A glutamate on a helix of the target, an MCpol domain-containing protein from Cyanophyceae, marked the middle of the site: two of the nanobody's loops met there, hydrogen-bonding to it beside a hydrophobic patch. The structures and binding outcomes described here were all computed, not measured.

Target: MPQRLDKELREINEGLYRVKHREEVEFDYKLELIGESLGESMANNLLICVGDGDNIGDVIDLHLLSGNLEEASKFSFQVKAALEDIATLAKSEIKASLIYVAGDDICFIVSADLNISDILTSYSEYFLKKTGKTMSFGVGRTSVEALICLRRAKVSGKGRVITSGGN

Starting nanobody: QVQLQESGGGLVQAGGSLRLSCAGSGRVSTFSIRAWFRQAPGKEREFVSSINVWVGETVYRDSVKGRFTIARDNAANAVYLQMNSLKPEDTAVYYCAAIRPIDELNYWGQGTQVTVSS

In silico complex, binder last:
Amino acid sequence: MPQRLDKELREINEGLYRVKHREEVEFDYKLELIGESLGESMANNLLICVGDGDNIGDVIDLHLLSGNLEEASKFSFQVKAALEDIATLAKSEIKASLIYVAGDDICFIVSADLNISDILTSYSEYFLKKTGKTMSFGVGRTSVEALICLRRAKVSGKGRVITSGGN
Amino acid sequence: QVQLQESGGGLVQAGGSLRLSCAGSGRVSTFSIRAWFRQAPGKEREFVSSINVWVGETVYRDSVKGRFTIARDNAANAVYLQMNSLKPEDTAVYYCAAIRPIDELNYWGQGTQVTVSS
């Protein structure tokens, strides 16, 4: 059974990573910085990661069809919050360049040197813990490859990471 | 699920060196952080050093900077703490931890004793 951090360990961990930055993710005005990063990454080996929550719309539809507007709203905010947590941590933990967070979707760029499948697995497990739903990821060297891989993840059973050149 | 095993502790004279190892198994590859903590008798457990094993970033407690070096070997799922210029105040049980910041999961090894004689 995993141990939870006590107060002293939590404070040290938070100082190491500044994880208290769970406030809103800033990404609208960073297109210039992303453009420079994209240029270097295209020349120096990058991966594009596209993630999508599984069956999120089905849960929203069920709540709406049942007249449960409050529950639809609560679930929608849970999904948004979980994705914002992932986006925030990816920027510091793996130096991700965030492209967007929208609805139940996320897209970011990382170095191709990373073992990205294990990393995205940890983020998917967090998403599952926070929302009760799995998350699928596609990874590729281009946005088209990443999206194709995401579609493969969705049709192959969801809740998985598919990389170009791999399963 | 995640298991960590420390090794490399022992008795050493002041000014000497030791290298601690922390071998990880199970799903430890989903944990970005490896950290060393230590606890001397009658004192609180304190942070020593950490490494983000995915990108290589390191952090050190001020009192060990320049003397201790943390390193990773991702092929072996292991991290090491090279401890040089050891002082009697470094005497403690040293613990390895694996930390996953996104959901605050952590696992601990059983500890290895380091004793620095004056």

Numbering is sequential along each chain, with no antibody scheme. The glutamate was target E93, contacted by binder S32, N52 and W54. Binder I102 lay against target D85, I86, L89 and Y126, while binder R27, E57, R100 and E104 formed salt bridges. Each design was built on and compared with the reference, meaning the best sequence so far, initially the starting nanobody.

S32G, in CDR1, left predicted binding essentially unchanged, and the reference stayed. Serine had packed against target E93 and hydrogen-bonded to it, whereas glycine hardly reached it. New contacts, including a hydrogen bond from binder W54 to that glutamate, may have compensated.

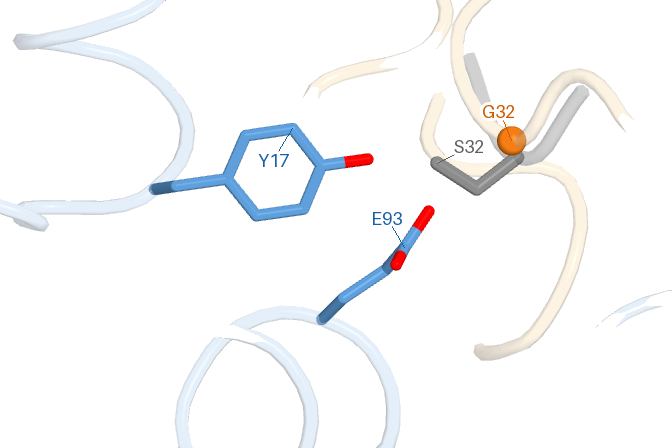
S32G with target Y17 and E93, showing the old side chain in gray, the new residue in orange and the target in blue. In every panel, a dashed line is a polar contact in that particular model; some don't hold up in repeat predictions, and the text doesn't count them.

L105Y, in CDR3, gave a large predicted loss. The leucine had no stable contact, and tyrosine only grazed target K129. Binder R100 and P101 lost their packing on target S122 and L89, respectively, so the larger ring may have disturbed the loop.

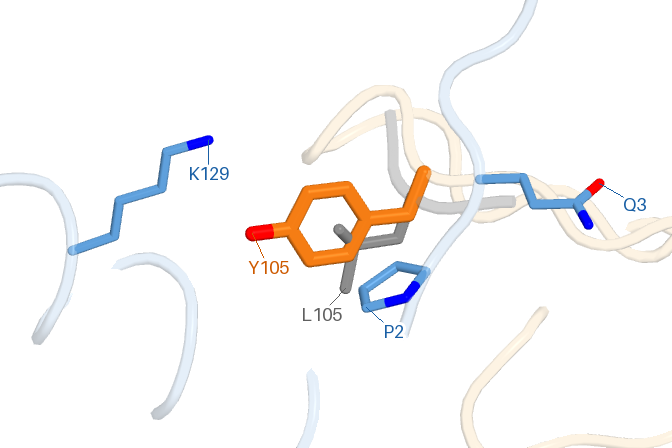
L105Y with target P2, Q3 and K129.

The CDR1 pair S29Y/I33L underperformed badly in silico. Position 29 exchanged a hydrogen bond to target D118 for packing, and position 33 moved from target Y17 to L16. The missing hydrogen bond was a plausible cost, although the design could not separate the mutations.

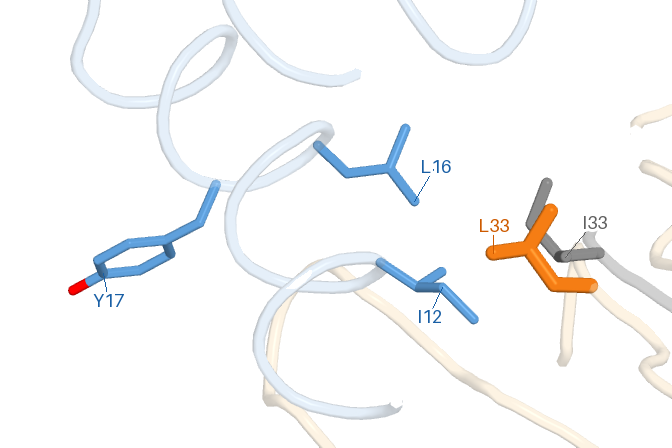
I33L with target I12, L16 and Y17.

N52L/Y107M was expected to reduce affinity sharply. In CDR2, N52 had hydrogen-bonded to target Y17 and the E93 backbone, while leucine, lacking a polar side chain, merely rested against E93. CDR3 position 107 made no lasting contact either way, which left N52L the likelier, though unproven, cause.

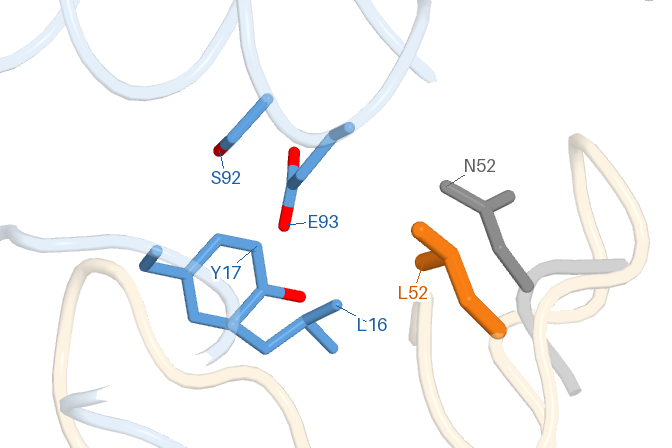
N52L with target L16, Y17, S92 and E93.

A large predicted loss followed R27F/Y107T. The CDR1 arginine's salt bridge to target E125 disappeared, and neither new residue settled against the target. Removing a positive charge beside an acidic residue probably hurt, but an indirect effect of Y107T remained possible.

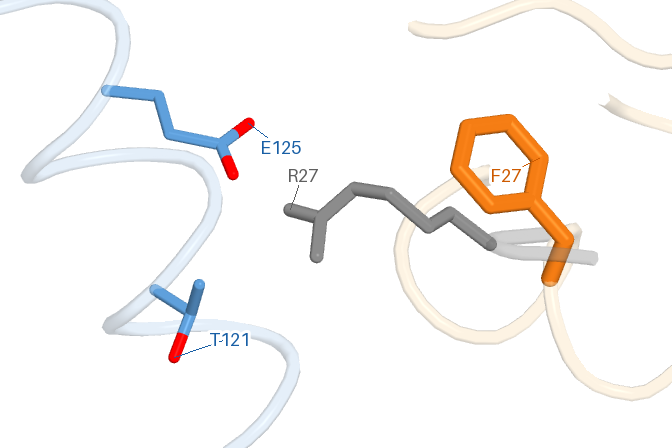
R27F with target T121 and E125.

E104S/Y107D, both in CDR3, underperformed in silico. E104 had formed a salt bridge with target R10, whereas serine just brushed target L5. Position 107 still had no regular partner, though either change in charge could have contributed.

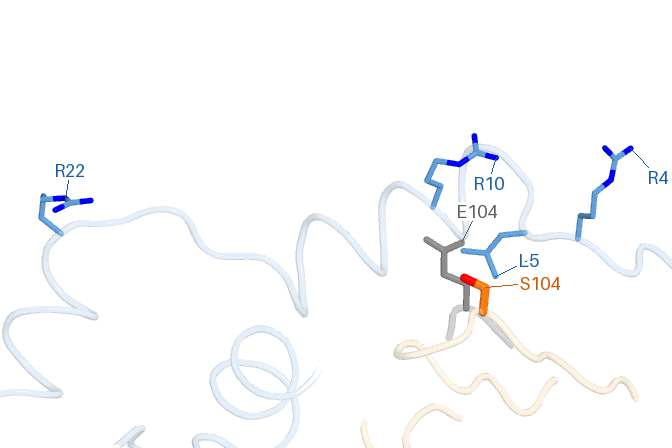
E104S with target R4, L5, R10 and R22.

S29I alone produced a predicted loss. The hydrogen bond to target D118 gave way to a marginal contact, and binder R100 stopped packing against target S122. As with the earlier tyrosine, a small hydroxyl side chain seemed a better partner for that carboxylate than a bulky one.

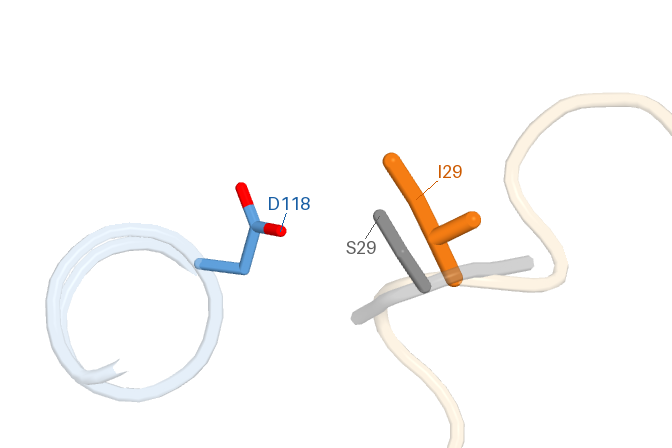
S29I with target D118.

I102N/N106H, in CDR3, was expected to reduce affinity. Isoleucine had spanned target D85, I86, L89 and Y126, but asparagine retained only L89, and the new histidine skimmed target L5 and L9. The binder also shifted position. A polar amide probably suited this largely hydrophobic patch poorly, though its effect was not isolated.

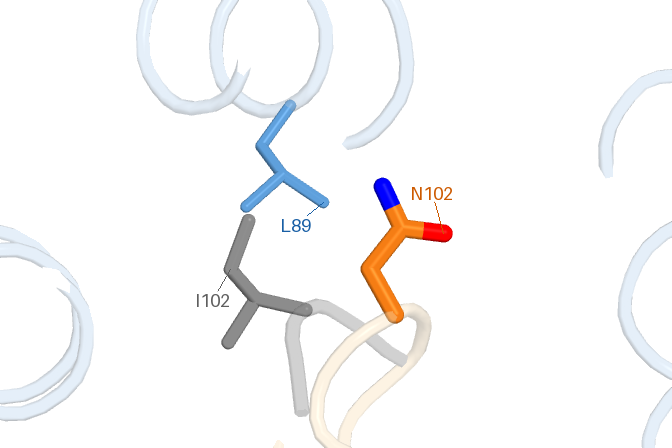
I102N with target L89, the old binder superimposed on the new pose.

W54Y/P101I outperformed the reference in silico and replaced it. In CDR2, tyrosine kept the tryptophan's packing on target I94 and I119, gave up E93, and added a hydrogen bond to the I119 backbone. In CDR3, isoleucine contacted target L89 and E93, where proline had contacted Y17 and L89. The new hydrogen bond, the larger aliphatic side chain or both could have helped, and both mutations were carried forward.

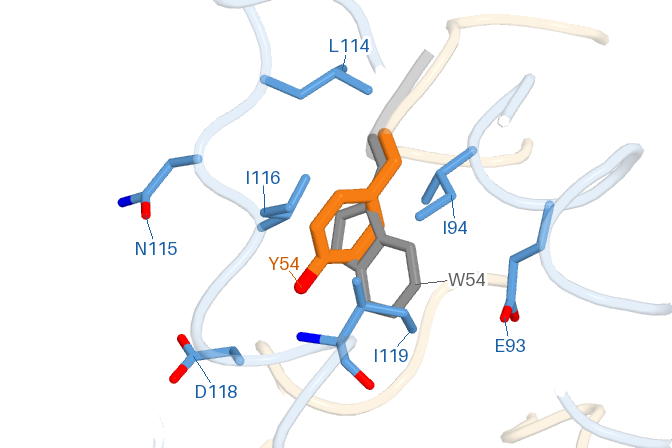
W54Y with nearby target residues, including E93, I94 and I119.

V55Y/R100N brought a large predicted loss against this new reference. V55 in CDR2 had packed against target I94 and K95, while R100 in CDR3 had lain on target S122 and paired with E125. The variant could not be placed reliably on the target, so crowding by tyrosine and loss of the salt bridge remained only possible explanations.

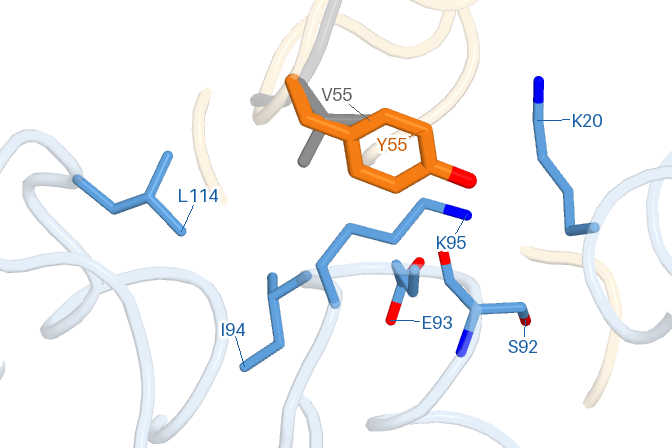
V55Y overlaid on the reference pose, with target residues including E93, I94 and K95.

E104V underperformed by a wide margin in silico. Valine traded the salt bridge with target R10 for packing on target L9, and neighboring binder D103 lost its salt bridge to target K129. The hydrophobic contact apparently could not make up for removing the acidic side chain.

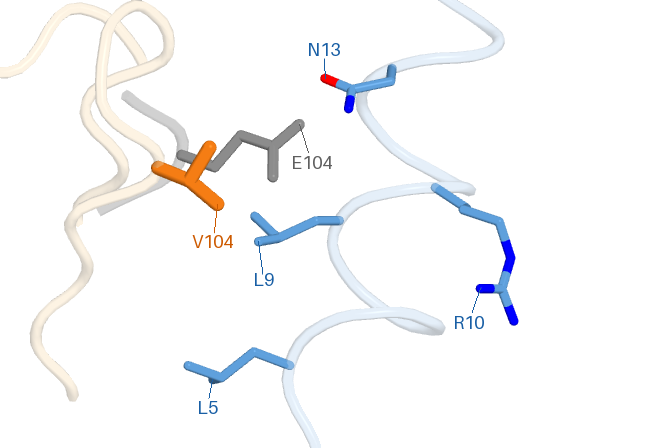
E104V with target L5, L9, R10 and N13.

With V55N, affinity was expected to fall steeply. Asparagine hydrogen-bonded to the backbone of target S92 and E93 and still touched K95, but lost valine's packing on I94. The binder moved, and its N52 let go of the target E93 backbone. The added hydrogen bonds seemed to come at the expense of a better overall fit.

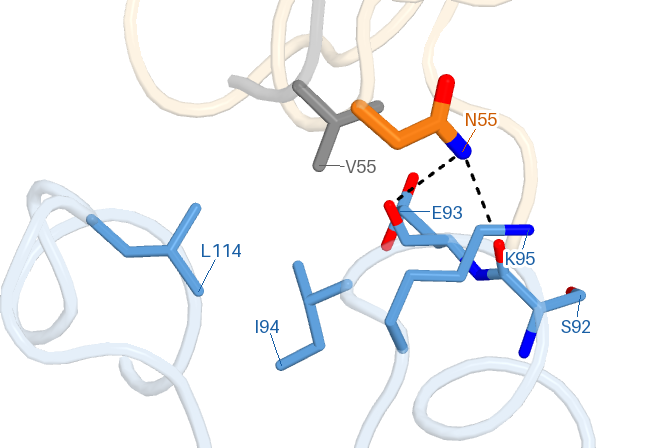
V55N with target S92, E93, I94, K95 and L114.

E104L gave a large predicted loss. Like valine, leucine leaned on target L9 instead of pairing with R10, and here binder R100 also lost its packing on target S122. Similar results with both side chains suggested that hydrophobic character, more than shape, was the problem.

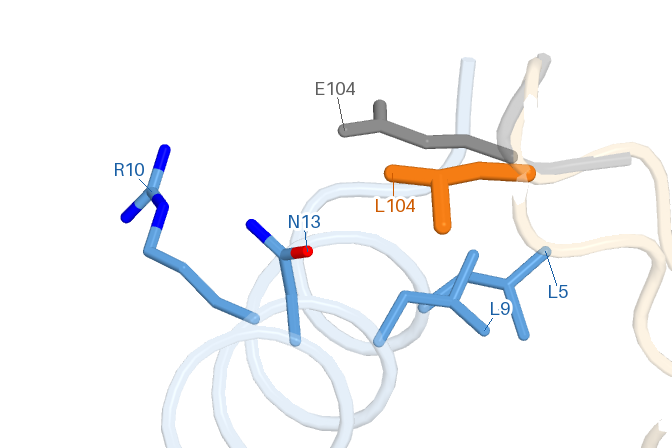
E104L with target L5, L9, R10 and N13.

N52R underperformed in silico. The longer side chain hydrogen-bonded to the backbone of target L16 instead of E93. Elsewhere, binder R45 gained a salt bridge with target D6, while binder D103 lost its own with target K129. Together with the leucine design, this suggested that a short amide suited the position.

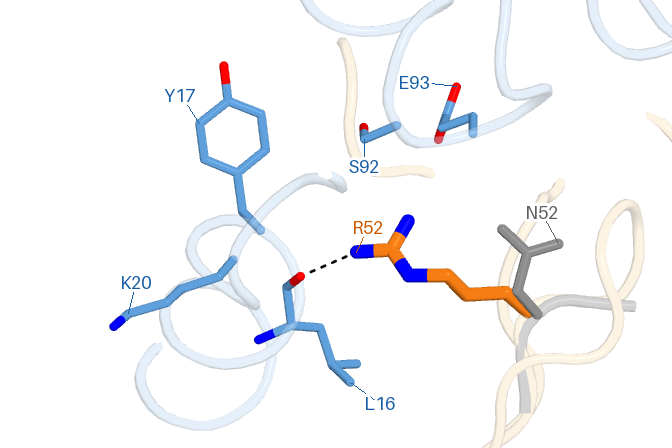
N52R with target L16, Y17, K20, S92 and E93.

R27W/Y54F was expected to reduce affinity greatly. Tryptophan found no stable contact to replace the salt bridge with target E125. Phenylalanine packed against target E93, I94 and I119, but lacked the hydroxyl to bond to the I119 backbone. Each mutation removed a polar interaction, so the cost could not be assigned to either.

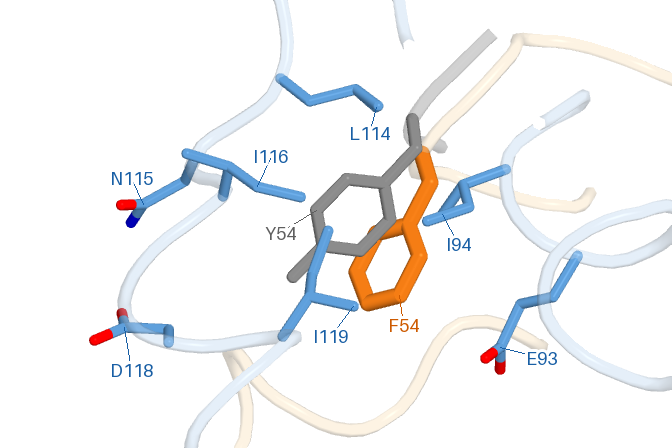
Y54F with nearby target residues, including E93, I94 and I119.

E104D yielded a predicted gain and became the reference. The shorter aspartate lost the salt bridge to target R10 and made no persistent contact, while binder N106 came away from target L9. The contacts did not explain the gain. Since the serine, valine and leucine designs had all fared worse, negative charge here may have mattered more than that particular salt bridge.

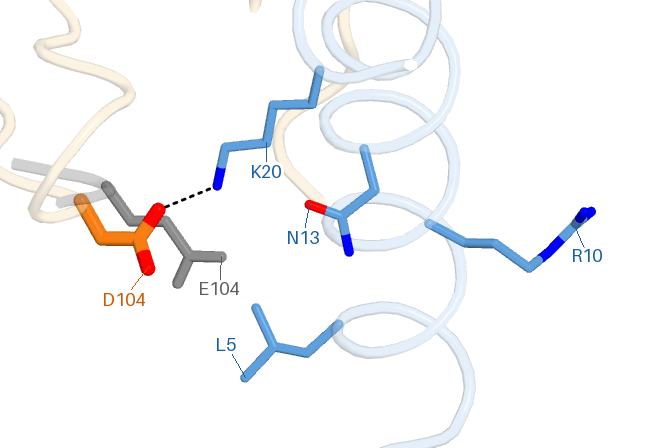
E104D with target L5, R10, N13 and K20.

I101S/I102L underperformed severely in silico. In the reference, I101 had covered target L16 and L89, and I102 had nestled among target D85, I86, L89, S122, Y123 and Y126. No trustworthy binding arrangement emerged for the variant. Lost hydrophobic surface at 101, altered branching at 102 or both may have unseated CDR3.

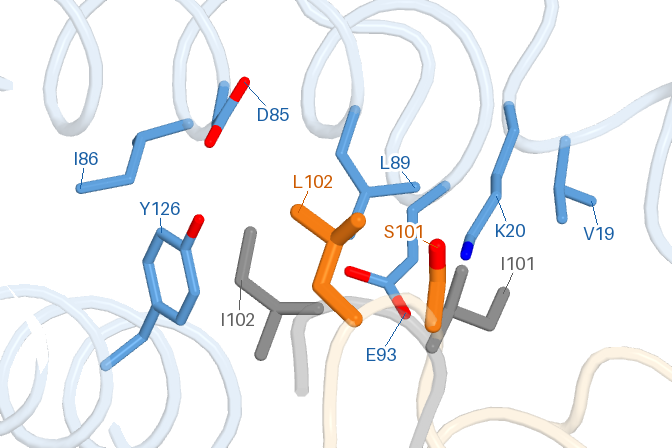
I101S/I102L overlaid on the reference pose, with target residues including D85, I86, L89 and Y126.

The best design overall was W54Y/P101I/E104D, which outperformed the starting nanobody in silico and had a confidently modelled interface.

Final nanobody: QVQLQESGGGLVQAGGSLRLSCAGSGRVSTFSIRAWFRQAPGKEREFVSSINVYVGETVYRDSVKGRFTIARDNAANAVYLQMNSLKPEDTAVYYCAAIRIIDDLNYWGQGTQVTVSS

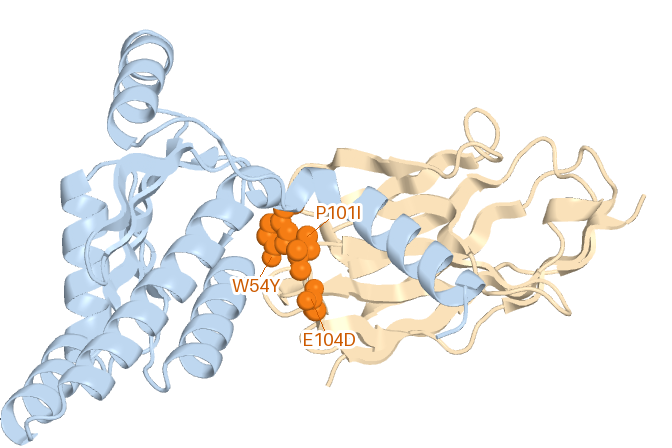
The final complex, with the target in pale blue, the binder in pale orange and the W54Y/P101I/E104D side chains as orange spheres.

For this target, the predictions favored a hydrophobic center held by CDR2 and CDR3. Isoleucines at binder positions 101 and 102 together covered target L16, I86, L89, Y123 and Y126. Binder Y54 combined aromatic packing on target I94 and I119 with a backbone hydrogen bond, although its benefit was never separated from that of I101. Nearby, the preferred binder residues were a compact valine at 55, against target I94 and K95, and an asparagine at 52, bonded to the target E93 backbone.

Around that center, the favored design matched the target's polar groups: arginines at binder 27 and 100 for target E125, and a serine at 29 for target D118. Binder E44 and E57 paired with target R4 and K95 but were never varied. Position 104 did best as aspartate, even without a direct partner, and position 32 tolerated glycine.

The predictions argued most directly against hydrophobic residues at binder 104, isoleucine at 29, arginine at 52, asparagine at 55 and tyrosine at 105. Less certainly, because the mutations came in pairs, they also disfavored aromatics at 27, removing the hydroxyl at 54 or the charge at 100, and polar residues at 101 or 102.